The target is a Corynebacterium protein annotated as tRNA adenosine deaminase. The binding site is a broad, mostly helical surface, rich in aspartate and glutamate, with scattered aromatic and aliphatic side chains.

Target sequence: MQTHARRPAKIRNMSNTDSFDTIAVVATSTEHGWALRELPDDATDSLESLVDHLRSERAEGAVLGLVCIEDSWCAIVRPVPGGVGILMSDATAAIDDYLATDMLDELDVDTPTEEEADEADENDTPWPEGEFDMLEDLGVSEQLLTVVFDDPEYYPAEQLICVAEELGFDEELSDLLDANLPDDEDDDD

Starting binder, 66 residues in three helices: MLKAIFDVSKALRKKYRREMLMGLFKPPRELYKEYRRELRKEKLRVLRSGEGREEFEERRERRERR

Computed backbone of the complex, before any changes:
């Protein structure tokens, strides 16, 4: 008899605060630029779920998944024929996060140890992992992705905004992120 | 299991976001790093407490494999 507690079924205004904490967005290339849409909460349960949502877009152009997880790390995911392109901002997230674990499995990369992660944190050493050239055909160079993801001064959402700026949809992404910022609500879900 | 992690993340994020938005004029970097450390600690505590432990440990063992 569990009804209630999760009834924010629709990511209402009250649940918007949780969405900024973790948010998944699909960006679809169209003849007029890019169309952005927030994905449902279950899209970040696993890489399989995320990719299934992205592939269901039925787009003729590029489809990108942009995720920001718990304001702790982010990733860009791109379905391609026969696979999926991935660039994640922090491989150490796989120590405690299923989605990050799925991404490292797809990349065939070992999870850093807790000791390695502690050292990277102490030394302000970012640990991006993935395919830095995954957006080259869209005009975002490997060098730009490297600069953005190697910079310890950027937060995950900012990294996504930087990429969105290069692709031309930073204002739309910023609007989605702003609509999901927590306000001063007093309720728990 | 994912709900428990989500709840911990929500509470910690609300705490640290509010402090950063209070306009302290300091770089938020050390506060953000503290948030991430606490987040990892709490997520591991939840995962190790059994509520998803079997699935997480199975995935972790596969990844540590050869």
């Amino acid at each position: 008899m569990q009804t209630h507690a999760r009834r924010p079924a629709k990511i209402r205004n009250m649940s918007n605060t949780d969405s900024f904490d973790t948010i998944a967005v699909v960006a679809t290339s169209t003849e007029h630029g890019w169309a952005l849409r927030e994905l449902p909460d279950d899209a970040t349960d696993s890489l399989e779920s995320l990719v299934d949502h992205l592939r269901s877009e039925r787009a003729e152009g590029a489809v990108l998944g942009l995720v920001c997880i718990e304001d702790s790390w982010c990733a860009i995911v791109r379905p391609v024929p026969g696979g999926v392109g991935i660039l994640m901002s922090d491989a150490t997230a796989a120590i405690d996060d299923y989605l990050a674990t799925d991404m490292l499995d797809e990349l065939d990369v070992d999870t850093p140890t807790e000791e390695e992660a502690d050292e990277a944190d102490e030394n302000d050493t970012p640990w991006p992992e993935g395919e830095f050239d995954m957006l080259e055909d869209l005009g975002v160079s490997e060098q730009l992705l490297t600069v953005v993801f190697d910079d310890p001064e950027y937060y995950p959402a900012e990294q996504l905004i930087c990429v969105a700026e290069e692709l031309g949809f930073d204002e739309e992404l910023s609007d989605l992120l702003d609509a999901n910022l927590p306000d001063d609500e007093d309720d728990d879900d | 299991m994912l709900k428990a992690i989500f709840d911990v993340s929500k509470a910690l994020r609300k705490k640290y976001r509010r402090e950063m938005l209070m306009g302290l004029f300091k770089p938020p970097r050390e506060l953000y790093k503290e948030y991430r450390r606490e987040l990892r600690k709490e997520k591991l505590r939840v995962l190790r407490s059994g509520e998803g432990r079997e699935e997480f440990e199975e995935r972790r063992e596969r990844r540590e494999r050869r």

All structures and binding effects described here come from computation, and none has been tested experimentally. Each design edits the template, meaning the best binder so far. Edits always refer to the binder.

## Design 1: Ser9Tyr

Ser9, in the starting binder's first helix, has no consistent contact with the target. With Ser9Tyr, the modelled interface improves greatly. The binder shifts, Tyr9 packs against and hydrogen-bonds to target Asp71, and binder Arg13 gains a salt bridge to the same aspartate. Tyrosine probably succeeds by carrying a hydroxyl across a gap that serine cannot span. This design becomes the template.

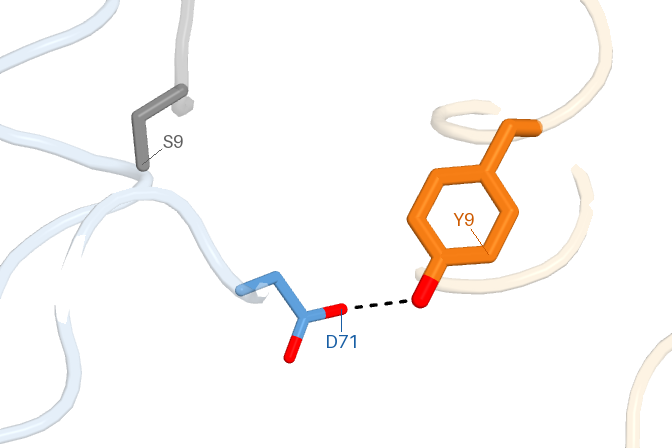
Ser9Tyr beside target Asp71, with the old side chain in gray, the new one in orange and target residues in blue. In every panel, a dashed line is a polar contact in that particular model; the text counts only contacts that most of the models share.

## Design 2: Phe6Arg and Leu24Ser

Phe6Arg lies in the first helix and Leu24Ser in the following loop, where neither original residue reliably touches the target. Predicted binding is essentially unchanged. The pose moves and Arg6 rests against target Phe20, while Ser24 stays free. An added contact need not bring a benefit, and the template is retained.

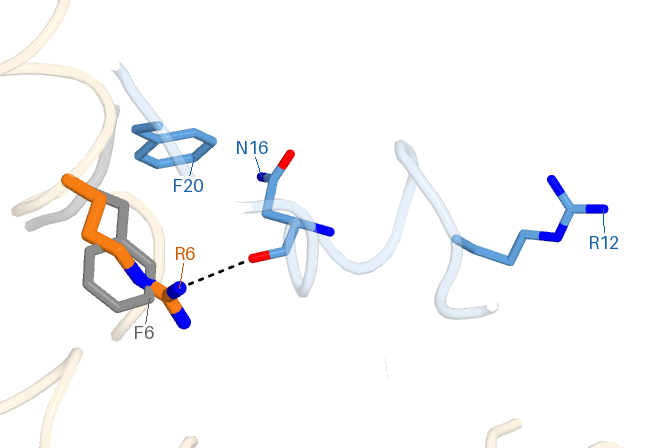
Phe6Arg with target Arg12, Asn16 and Phe20.

## Design 3: Arg40Gln

Arg40Gln changes a second-helix residue that hydrogen-bonds to the side chain and backbone of target Thr92, packs against Thr92 and Ile95, and forms a salt bridge with Asp96. The edit is predicted to impair binding severely. No reliable bound arrangement emerges, so new contacts cannot be described. Glutamine can donate hydrogen bonds, but it is shorter and uncharged, suggesting that this site needs arginine's reach, charge or both. Arg40 stays.

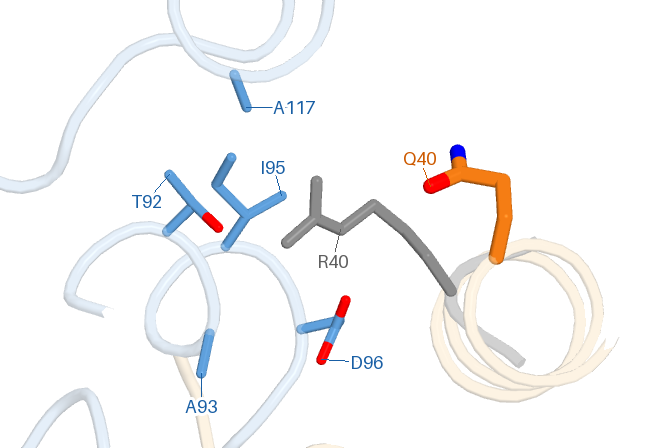
Arg40Gln overlaid on the template's pose, with target Thr92, Ile95 and Asp96.

## Design 4: Glu58Arg

In the third helix, Glu58Arg reverses the charge of a residue with no regular partner on the target. The modelled interface is about as good as before. Arg58 finds no partner either, so extra positive charge seems of little use unless it reaches the target's acids. The edit is not kept.

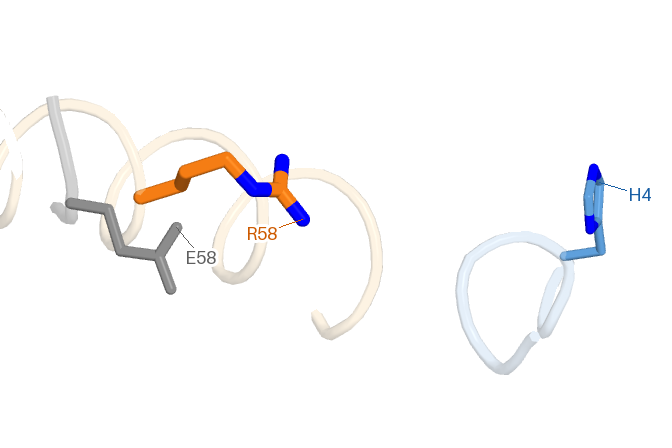
Glu58Arg with target His4.

## Design 5: Leu44Pro and Phe56Tyr

Leu44, in the second helix, packs against target Ile95 and Asp96, while Phe56, in the third, lies against Ile95 and Tyr98. Together, Leu44Pro and Phe56Tyr are predicted to weaken binding sharply. Pro44 only grazes Asp96, Tyr56 has no stable contact, and in the shifted pose binder Arg40 trades its bonds to target Thr92 and Asp96 for Ser72. Proline, which disrupts helical backbone hydrogen bonding, is the likelier culprit, although neither edit is tested alone. Both are discarded.

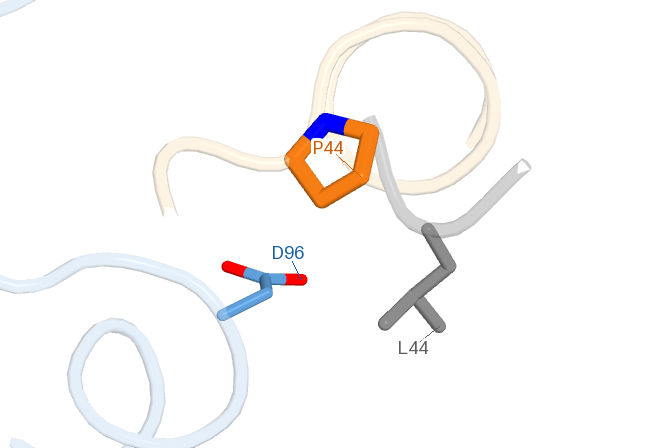
Leu44Pro with target Asp96.

## Design 6: Tyr35Glu

Tyr35 reaches from the second helix to hydrogen-bond with the backbone of target Glu70 and pack against Asp71. Under Tyr35Glu, the modelled interface deteriorates markedly. Glu35 contacts target Phe20 instead, and binder Tyr9 loses Asp71, although binder Arg36 picks up hydrogen bonds nearby. Removing a ring and a hydrogen-bond donor while placing negative charge beside acidic residues plausibly unsettles the whole patch. The template keeps Tyr35.

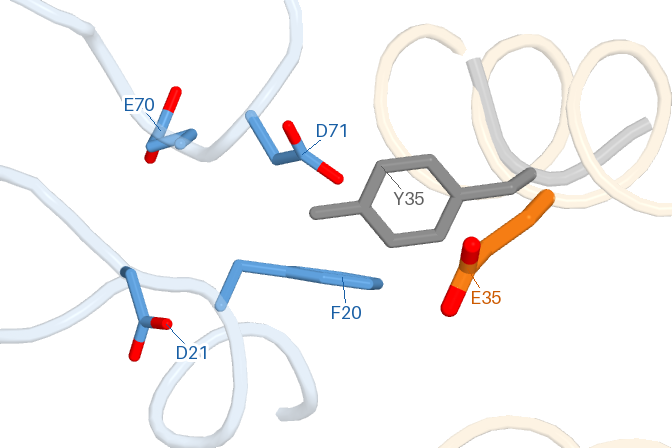
Tyr35Glu with target Phe20, Asp21, Glu70 and Asp71.

## Design 7: Glu58Arg and Arg59Glu

Glu58Arg returns alongside Arg59Glu, swapping adjacent charges in the third helix. Glu58 is unpaired, whereas Arg59 packs against target Tyr98 and forms a salt bridge with Asp102. The swap has no clear predicted effect on binding. Neither new residue engages the target, so the Arg59 bridge appears dispensable, perhaps because exposed ion pairs compete with water. The template stands.

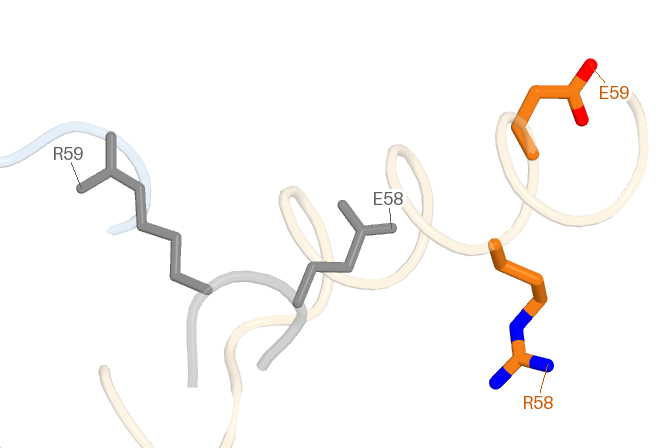
Arg59Glu and Glu58Arg, with no target residue near enough to be drawn.

## Design 8: Phe56Met

Phe56Met replaces the ring that lies against target Ile95 and Tyr98 with a flexible hydrophobic chain. The modelled interface holds roughly steady. Met56 keeps the Tyr98 contact, and binder Leu21 picks up target Ser174 elsewhere. Nonpolar packing seems sufficient at position 56, even without a ring. With no gain, Phe56 remains.

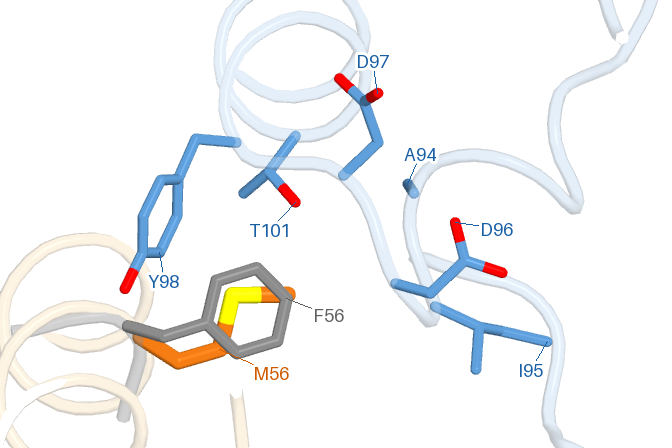
Phe56Met with target Ile95, Tyr98 and Thr101.

## Design 9: Glu42Ala

Glu42, in the second helix, rests against target Ile11. Trimming it through Glu42Ala leaves predicted binding much the same. Ala42 makes no lasting contact, while binder Arg36 gains a hydrogen bond to the backbone of target Ser72. The glutamate probably contributes little, and the template is unchanged.

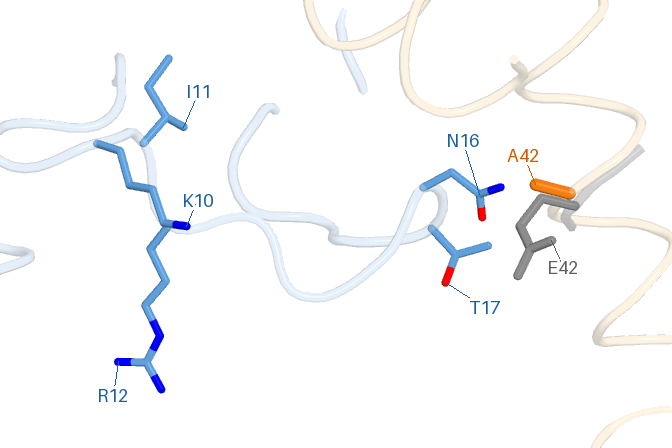
Glu42Ala with target Lys10, Ile11 and Arg12.

## Design 10: Met20Leu and Phe25Lys

Met20Leu alters a first-helix residue that just brushes target Glu158, and Phe25Lys alters a loop residue with no persistent contact. The pair is predicted to strengthen binding. As the pose adjusts, Leu20 packs against target Tyr155 and Glu158. Binder Arg17, Leu21 and Lys26 also gain contacts, with target Asp178, Ser174 and Glu158 respectively, while Lys25 remains free.

Branched leucine may seat this end of the helix more snugly, and lysine may suit an exposed loop near an acidic surface better than phenylalanine does. Their contributions cannot be separated, and both enter the new template.

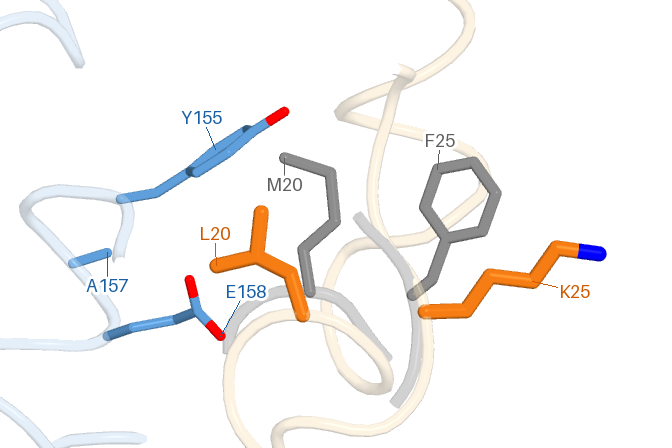
Met20Leu and Phe25Lys with target Tyr155, Ala157 and Glu158.

## Design 11: Glu42Asp and Leu47Met

Glu42Asp and Leu47Met both fall in the second helix. Glu42 now lightly touches target Met14, Ser15 and Asn16, and Leu47 packs against Asp96. The modelled interface deteriorates. Asp42 skims Met14 and Met47 reaches both Asp96 and Tyr98, but binder Leu20 loses target Tyr155 and Glu158, and binder Leu21 loses Ile161. Those distant losses may matter, though the local contacts do not explain them or single out either edit. Neither is carried forward.

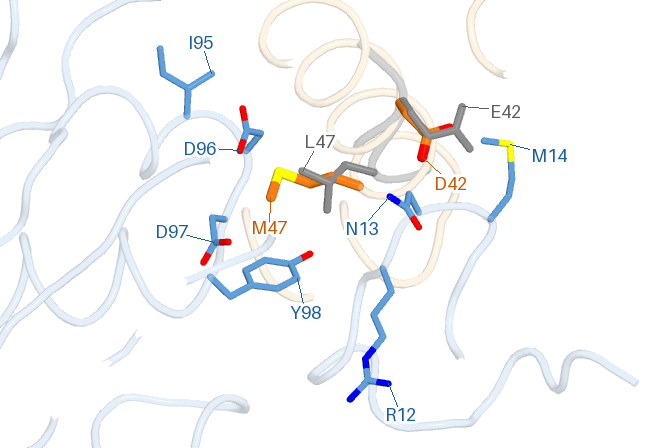
Leu47Met and Glu42Asp with target Met14, Asp96 and Tyr98.

## Design 12: Asp7Asn and Glu42Lys

Asp7Asn neutralizes a first-helix residue that makes no dependable contact, and Glu42Lys reverses a charge that only skirts target Met14, Ser15 and Asn16. Binding is predicted to stay about level. Neither new side chain holds onto the target, though binder Tyr9 and Phe56 add some packing. As in design 4, a more positive charge away from the contacts seems to offer little. The template stays.

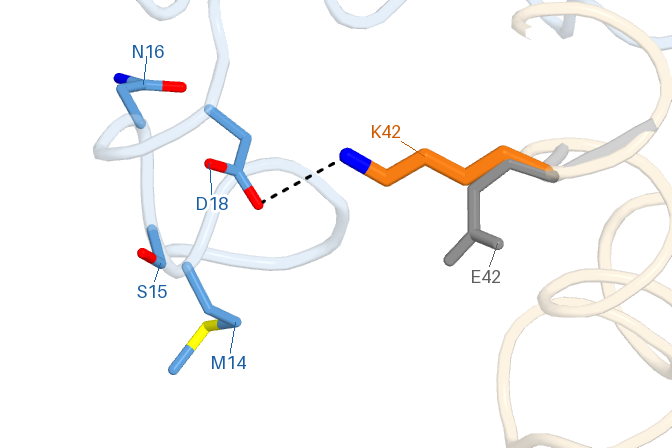
Glu42Lys with target Met14, Ser15, Asn16 and Asp18.

## Design 13: Arg17Phe

Arg17, in the first helix, forms a salt bridge with target Asp178, packs against Asp178 and Leu181, and hydrogen-bonds to the backbone of both. Arg17Phe is predicted to impair binding substantially. Phe17 still packs against target Leu177, Asp178 and Leu181, but the polar bonds vanish and binder Lys26 loses its packing with target Glu158. Filling the space is apparently no substitute for complementing a carboxylate and backbone carbonyls. Arg17 is retained.

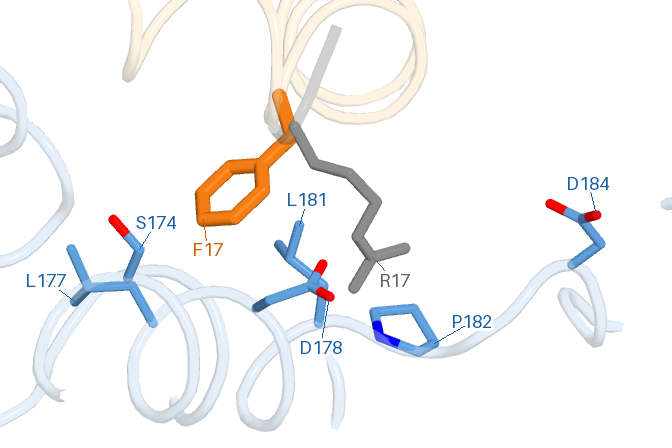
Arg17Phe with target Leu177, Asp178 and Leu181.

## Design 14: Arg18Asn

Next door, Arg18Asn replaces a residue that forms salt bridges with target Asp175 and Asp178. The modelled interface shows little change in quality. Asn18 makes only a glancing contact with Asp178, and binder Leu21 loses target Ile161. Arg18 may matter less than Arg17 because it lacks that neighbour's hydrogen bonds to the target backbone. The edit is not adopted.

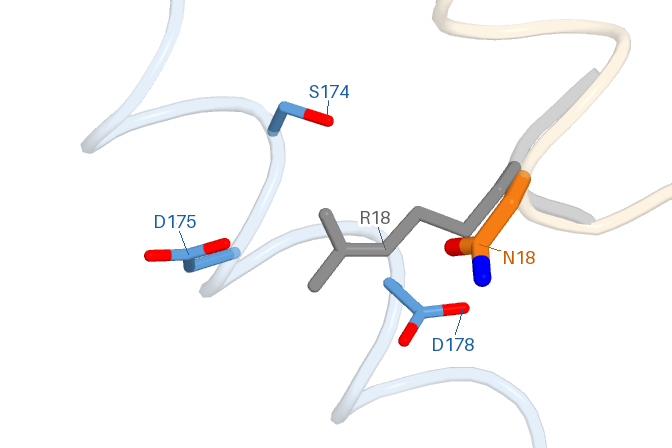
Arg18Asn with target Ser174, Asp175 and Asp178.

## Design 15: Tyr9Ser and Arg37Leu

Tyr9Ser restores the original serine where tyrosine packs against and hydrogen-bonds to target Asp71. Arg37Leu replaces a second-helix residue that forms a salt bridge with target Asp121. A large weakening of binding is predicted. Both new residues are out of contact, the pose shifts, and binder Arg17 and Arg18 lose salt bridges to target Asp178 and Asp175. Design 1 suggests that losing Tyr9 accounts for much of this, but the share due to Arg37 is unknown. Neither edit is kept.

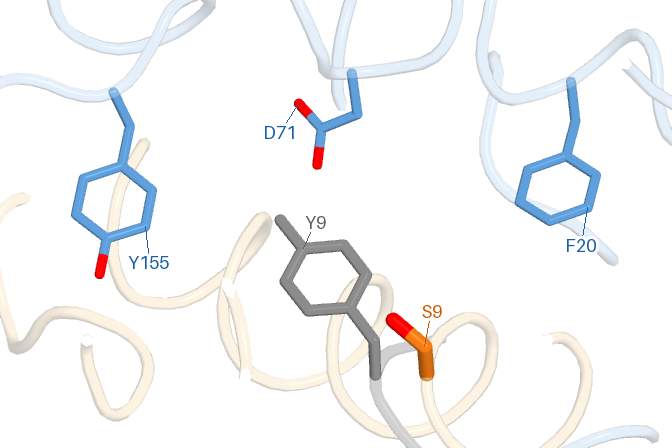
Tyr9Ser with target Phe20, Asp71 and Tyr155.

## What this target wants from a binder

The best binder overall is design 10, carrying Ser9Tyr, Met20Leu and Phe25Lys. Its interface is modelled with confidence, and it is predicted to bind far better than the starting design.

Final sequence: MLKAIFDVYKALRKKYRRELLMGLKKPPRELYKEYRRELRKEKLRVLRSGEGREEFEERRERRERR

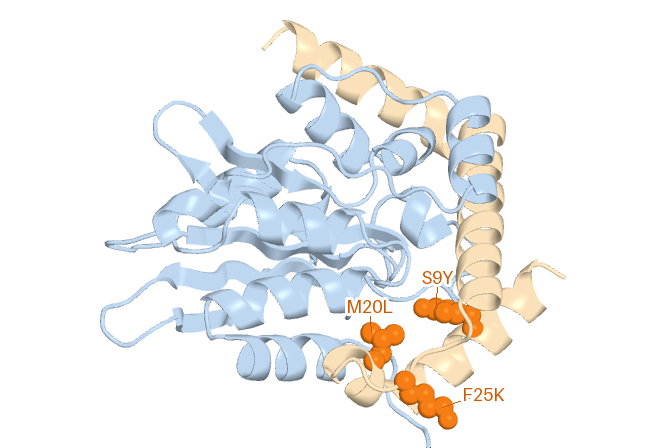
The final complex, with the target in pale blue, the binder in pale orange and side chains that differ from the start as orange spheres.

The predictions favor arginine at binder positions 17 and 40, where it combines a salt bridge, to target Asp178 and Asp96 respectively, with packing and hydrogen bonds to the target backbone. They also favor tyrosine at positions 9 and 35, offering rings and hydroxyls to target Glu70 and Asp71.

Nonpolar packing appears to support these anchors: binder Leu20 against target Tyr155, Leu44 against Ile95, and phenylalanine or methionine at position 56 against Tyr98. The evidence for Leu20, like that for Lys25 and Leu44, comes only from paired edits. Binder positions 18, 58 and 59 look tolerant, and position 42 accepts alanine or lysine.

The models argue against neutralizing the anchoring arginines, shrinking Tyr9, placing an acid at position 35 and, less certainly, putting proline in the second helix. Even on this acidic target, positive charge appears most valuable where the side chain also packs and hydrogen-bonds.